# Designing a minibinder against a Paenibacillus Knr4/Smi1-like protein

Our target is a Knr4/Smi1-like domain-containing protein from Paenibacillus.

Target sequence: MYIVSLRLVPVPSGLFRQVEQDMQVAFPDGYSRFLQQYGEGTYRGWFDIHSPDPDVLPPFAEYDLWEHEETSPITREQLRQCVAIGTTIDGDFLAVHPQVAGIVWLPRHSETIRVIPSKSASYTDTLDRIYQETFGDAESAVPAYFEPWNETKKHAFFLFTPENGSSLTLRELGTRCRGFFQPDLLIDNEHTGKIFIRELGGYIRLNYAYGREVAVFYEEEAAELFGEIAHLLQNNHCRPAPL

Starting binder: SKRYFIDADEYPKEIKKSALADALFFLYRSLRRSGKKSAIARIEDVIVRVYFEDGKLVLEEIEPR

Structure prediction before any mutation:
Amino acid sequence: MYIVSLRLVPVPSGLFRQVEQDMQVAFPDGYSRFLQQYGEGTYRGWFDIHSPDPDVLPPFAEYDLWEHEETSPITREQLRQCVAIGTTIDGDFLAVHPQVAGIVWLPRHSETIRVIPSKSASYTDTLDRIYQETFGDAESAVPAYFEPWNETKKHAFFLFTPENGSSLTLRELGTRCRGFFQPDLLIDNEHTGKIFIRELGGYIRLNYAYGREVAVFYEEEAAELFGEIAHLLQNNHCRPAPL
Amino acid sequence: SKRYFIDADEYPKEIKKSALADALFFLYRSLRRSGKKSAIARIEDVIVRVYFEDGKLVLEEIEPR
């Protein structure tokens, strides 16, 4: 797993014991260890891994988002008792319940609740299996990375607007970025390019699908390097976009 | 701009349950990731600001430019 920024905010161990006591839940294998070592953050650009939250799901239970009929693994009342342990950027929830063995998967775009096995050597092994089942083997072979949540992370957006008659594409701009900066990890497919730079504590993201957006994520301590990246982008038909 | 005050027990029938769930999710994500008590979201082709006021979920329509 590539750690995007070393500015980690580990979760104290006492929090997990308190929630286990109060809610009578068992966490997935390696979940609490992961948060104690790396803190909260975004894994593979899709999973938001966060501290246990017993308060988020009761409001959702009021809106009949999921089926609770006899084939469902949980009732509506059990949903109100779930402790959320993460989400996806698509609006799915991962939760635990004292009467359910495994992860309660609450999908945003389906009414069907699932239970996912949670026994593993590590929490990321469980998340990797879910990721593979969702996106397929090609996407699961892409190197995993973790973006910690902290108070020092910055971002900027740019629009790529080449002049009429210019042959420069956003992909060629990405090639230029890789030539100027020493990437520590590259993730590149037909839709998105990501250039990870250790000294940046972040990455450059190129959205090839629309051919127009560049994002830069960086630690505030890397502001000088960000300035060099922004300068390169602006010299190559990019202009800053409003946040 | 139009504002919709939404009670979890009673809400305007014009607003789909999926749109309310989206509003709650975007607000939750905003709070978890950045500590902000409001979010900007796109719900059914409308840009809204989502927040709580006096214990009620509020969807405030924002005009696109």

Every structure here is a prediction, and every binding outcome is computed from those structures rather than measured.

## The face of the binder's first helix

We begin with F25M/R29Q/R33H. In terms of predicted binding, this mutant is a large step backward from the template, our name for the best design so far, which for now is the starting binder.

All three mutations sit on the binder's first helix. In the template, F25 rests against target F60, T87, G91 and F93, while R29 and R33 each form a salt bridge with target D48. The mutant cannot be placed reliably on the target, so we have no new contacts to inspect. Giving up an aromatic ring and two positive charges at once plausibly removes too much, though we cannot apportion the loss. We keep the starting binder.

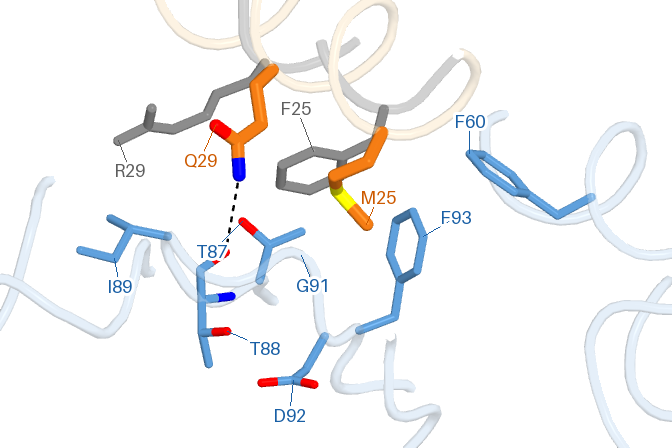
Binder mutations F25M and R29Q near target F60, T87, I89, G91 and F93, with old side chains in gray, new ones in orange and target residues in blue. The close-ups each come from a single predicted structure, whose polar contacts are dashed; the text goes by what most predictions agree on, which may be fewer bonds.

When A8P/A21Y/F52Y is introduced into the template, predicted binding is improved.

Binder A21, on the helix, reaches only target L65. Tyrosine there lies against target F60, L65, W66 and R108, and its hydroxyl is suited to the hydrogen bond it makes with the backbone of target G91. In a binder loop, P8 settles against target E62 and Y63, which alanine only brushed. On the binder's third strand, Y52 just reaches target P59. Filling the space around position 21 looks like the main benefit, but that is an inference, since the mutations arrive together. All three enter the template.

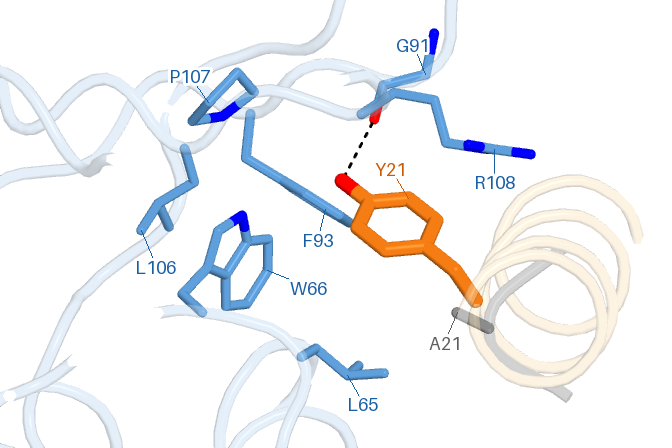
Binder mutation A21Y among target L65, W66, G91, F93 and R108.

The modeled complex suggests that Y21M/F25M/Y28L greatly loosens binding to the target.

This mutant strips three aromatic rings from the helix. We have met Y21 and F25; binder Y28 hydrogen-bonds to target H50 and lies against target V56, T87 and F93. With methionines and leucine in their place, no dependable binding arrangement emerges. The replacements are still hydrophobic, which suggests that the breadth and rigidity of a ring matter somewhere along this row. The template stands.

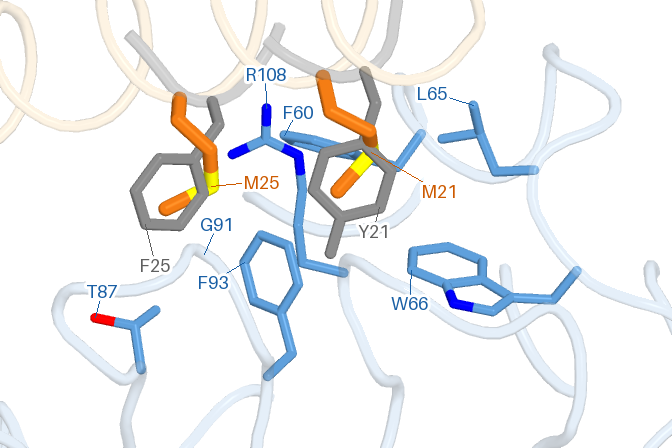
Binder mutations Y21M and F25M beside target F60, L65, W66, T87, G91, F93 and R108.

## Around target R108 and Y63

Next comes S18E, which the prediction flags as a possible affinity gain.

Serine at this helix position only grazes target R108, whereas the longer glutamate lies against it. A negative side chain is a reasonable neighbor for arginine, although the model shows no salt bridge between them. Other contacts move too: binder R32 gains a hydrogen bond to target S51, and binder K17 loses its salt bridge with target E111. The benefit may therefore not be entirely local. We carry E18 forward.

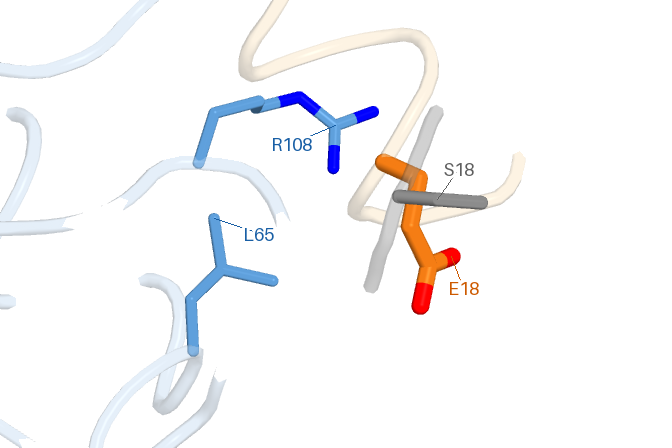
Binder mutation S18E next to target L65 and R108.

Following L20I, the binder's predicted affinity for the target increases over that of the template.

Leucine and isoleucine both contact target Y63 from the helix, so the partner at this position does not explain the result. Nearby, however, binder I6 regains contact with that tyrosine and adds a backbone hydrogen bond, and binder P8 returns to target E62. Perhaps branching closer to the backbone helps these neighbors seat themselves. The gain comes even though binder Y28 lets go of target D53 and binder R29 loses its salt bridge with target D48. I20 joins the template.

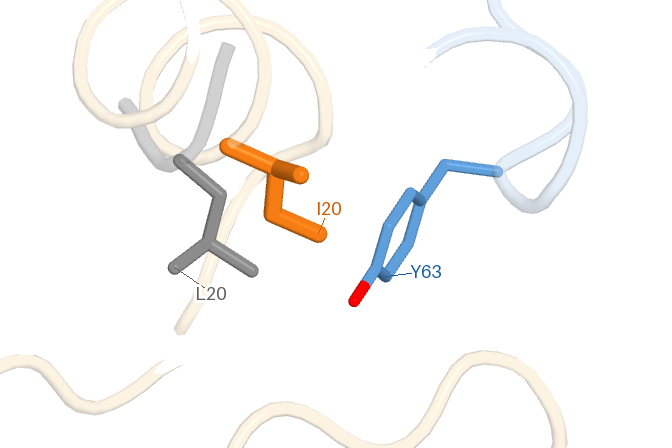
Binder mutation L20I beside target Y63.

Now consider L24N/R32H/Y52S. In terms of modeled binding, it falls far behind the template.

Binder L24 fits against target P59, F60 and Y63. Asparagine keeps F60 and hydrogen-bonds to Y63, but loses P59. Farther along the helix, histidine at 32 touches target H50 and W149 but gives up the arginine's salt bridges with target E40 and D53. Serine at 52 has no lasting contact, and the binder shifts on the target. A polar amide in a hydrophobic patch is a reasonable suspect, but this mutant does not isolate it. We keep none of these mutations.

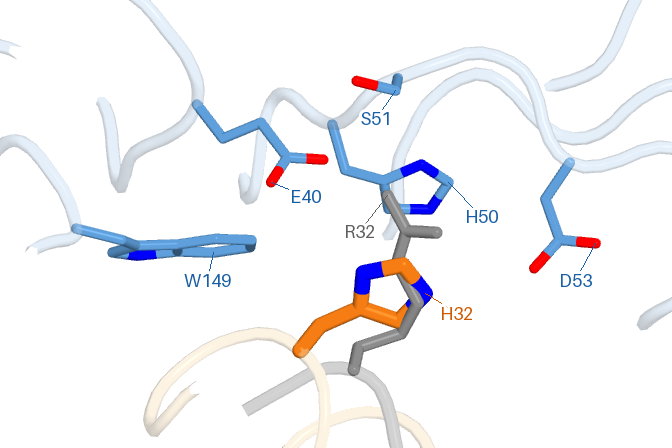
Binder mutation R32H near target E40, H50, S51, D53 and W149.

When I6F goes into the template, binding is predicted to weaken.

I6, on the binder's first strand, holds target Y63 through both side-chain contact and a backbone hydrogen bond. Phenylalanine loses the hydrogen bond and makes only glancing contact. Binder Y11 now touches Y63, apparently without making up the difference. The bulkier ring probably keeps the strand from approaching as closely. I6 stays.

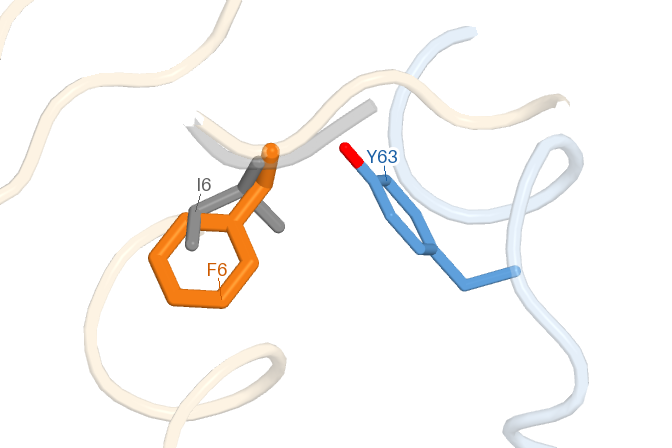
Binder mutation I6F beside target Y63.

## The middle of the helix and the third strand

For F25H, the modeled complex suggests looser binding than the template's.

Here position 25 changes on its own. Phenylalanine contacts target T87, G91 and F93, while histidine retains only G91, and neighboring binder Y28 also loses target T87. Histidine is aromatic, but smaller and more polar, so this site seems to need hydrophobic surface as well as a flat ring. We retain F25.

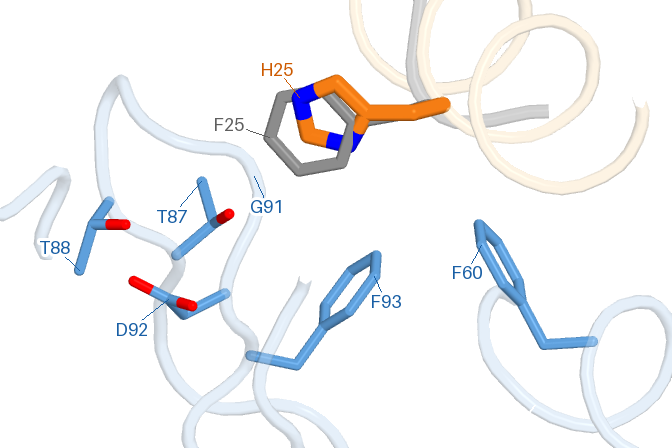
Binder mutation F25H among target F60, T87, G91, D92 and F93.

The computed flag on Y52V is a possible affinity loss.

Binder Y52 only skims target P59, and the shorter valine makes no consistent contact at all. So small a difference hardly explains the outcome. The ring may shelter the edge of the interface or support the binder's own fold, but the contacts establish neither. Y52 remains.

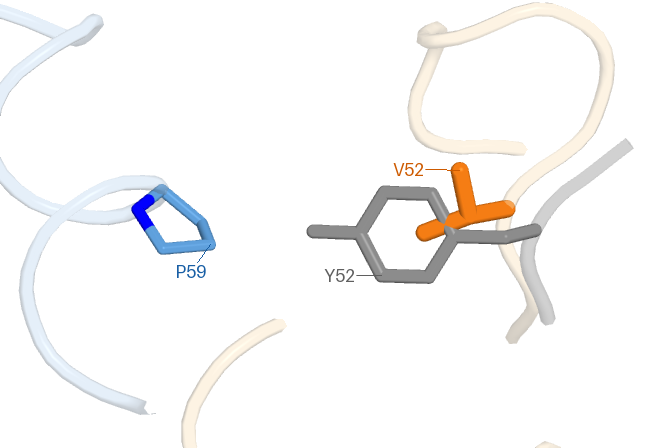
Binder mutation Y52V near target P59.

After D22S, predicted affinity is maintained at about the template's level.

On the helix, D22 forms a salt bridge with target R108, and serine replaces it with a hydrogen bond. Binder E18 also adjusts, trading its side-chain contact with that arginine for a backbone hydrogen bond. A neutral polar partner appears sufficient here, at least with glutamate nearby. With nothing gained, the template keeps D22.

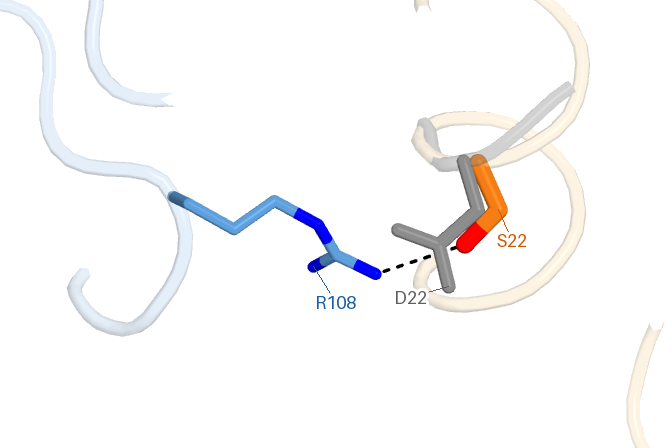
Binder mutation D22S next to target R108.

In terms of predicted binding, Y21I/Y28F/R33K is a major step down from the template.

Isoleucine at 21 still touches target L65 and R108, but loses F60, W66 and the hydrogen bond to G91. Phenylalanine at 28 keeps only target V56, losing H50, T87 and F93. Lysine at 33 preserves the positive charge, yet holds neither target D48 nor W149, both of which arginine reached. Contacts thin out along the helix, and we cannot tell from this mutant which mutation drives that. The template is unchanged.

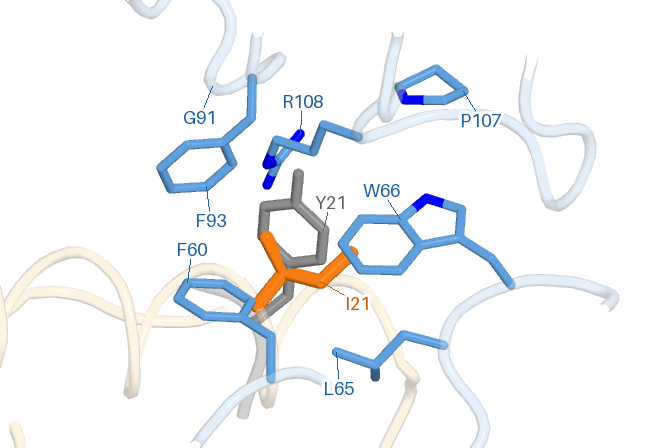
Binder mutation Y21I among target F60, L65, W66, G91, F93 and R108.

When we introduce E18F/Y21F/F25E, predicted binding is sharply weakened.

The model finds no trustworthy placement, so we reason from the template. Position 18 loses its negative charge beside target R108, position 21 loses the hydroxyl that can bond to target G91, and position 25 brings a carboxylate toward target F93. Burying that charge would be costly, which fits the loss with histidine at the same position, although the other mutations may contribute. We set this mutant aside.

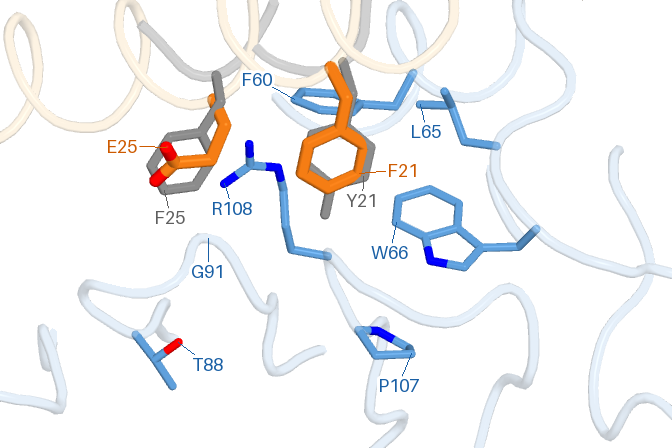
Binder mutations Y21F and F25E near target F60, L65, W66, T88, G91 and R108.

## The far end of the helix and the binder's sheet

The modeled complex suggests that R32T leaves binding essentially where the template has it.

Binder R32 forms salt bridges with target E40 and D53, touches H50 and hydrogen-bonds to the backbone of S51. Threonine keeps none of this. Meanwhile, binder Y21 gains target F93 and binder F25 gains target F60, while binder Y28 loses some contact. These shifts may compensate, or the salt bridges may be worth little because water competes for the charges. Either way, losing them is unlikely by itself to explain the L24N/R32H/Y52S result. R32 stays.

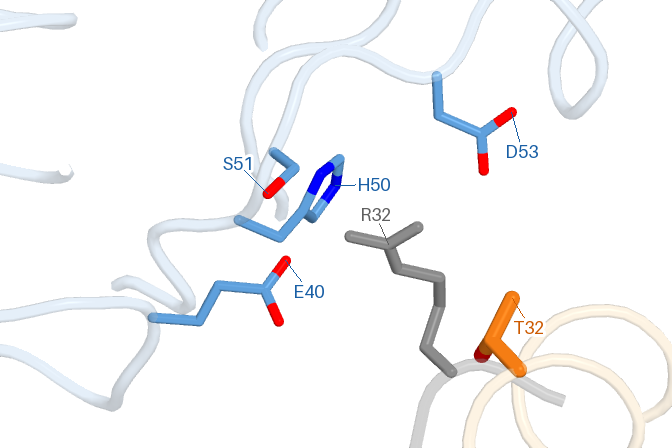
Binder mutation R32T near target E40, H50, S51 and D53.

For Y28F/A39G, the prediction flags a possible gain in affinity.

Phenylalanine at 28 gives up the hydrogen bond to target H50, but its ring stays against target H50, V56, T87 and F93. Binder F25 adds target F60, and binder R29 recovers its salt bridge with target D48. Position 39, on the binder's second strand, has no regular target contact as alanine or glycine, so any effect there is probably indirect. We cannot divide the credit, but the hydroxyl at 28 appears dispensable, which makes Y21I or R33K the likelier culprit in Y21I/Y28F/R33K. Both F28 and G39 enter the template.

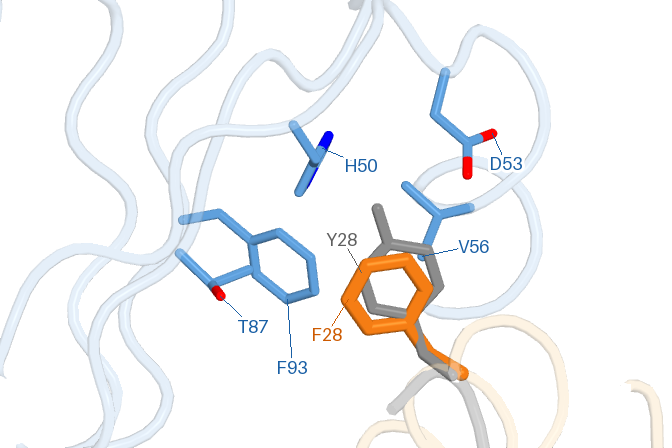
Binder mutation Y28F among target H50, D53, V56, T87 and F93.

With I47L, computed affinity holds roughly steady relative to the template.

This position lies on the binder's third strand, where neither side chain engages the target. Exchanging similar hydrophobic residues away from the interface would be expected to matter little. We keep I47.

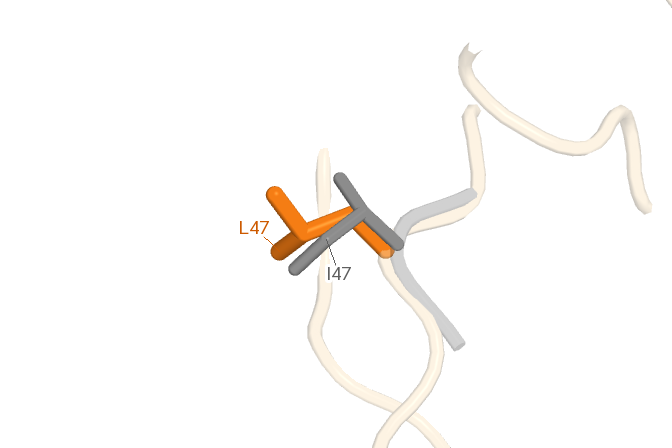
Binder mutation I47L, with no target residue close enough to be drawn.

## What this target wants from a binder

The best design overall carries A8P/S18E/L20I/A21Y/Y28F/A39G/F52Y. It is predicted to bind far better than the starting binder, and its interface is modeled with confidence.

Final binder: SKRYFIDPDEYPKEIKKEAIYDALFFLFRSLRRSGKKSGIARIEDVIVRVYYEDGKLVLEEIEPR

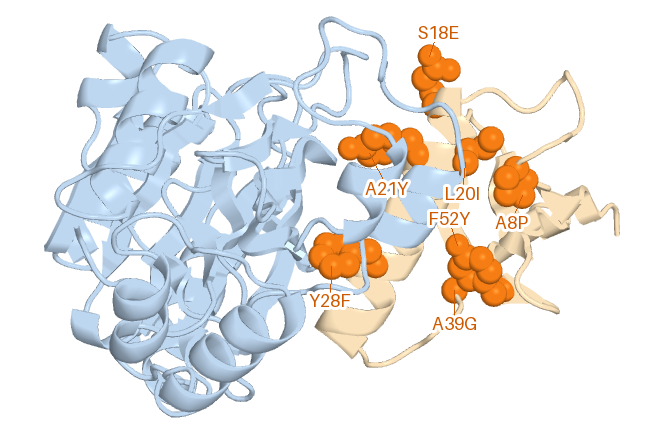
The whole final complex, with the target in pale blue, the binder in pale orange and side chains that differ from the start as orange spheres.

The predictions favor a helix presenting a row of large, mostly aromatic side chains. Binder Y21 fills the space by target F60, L65, W66 and R108 and hydrogen-bonds to G91. Binder L24 covers target P59, F60 and Y63, and binder F25 and F28 extend the hydrophobic surface over target T87 and F93. Of these, only position 25 is tested alone, and there phenylalanine is preferred to histidine.

Around target Y63, the predictions favor compact nonpolar residues: isoleucine at binder positions 6 and 20, alongside P8. They also prefer glutamate to serine at binder position 18, beside target R108, and tyrosine to valine at 52.

The salt bridges seem more negotiable, since binder D22 and R32 can each be replaced with little predicted change. Binder R29 and R33 pair with target D48 and are replaced only within mutants that fare badly, so keeping them is the cautious choice. Above all, the predictions argue against shrinking several of the helix's rings together, putting polar or charged groups into its hydrophobic row, or crowding target Y63 with a bulky residue at binder position 6.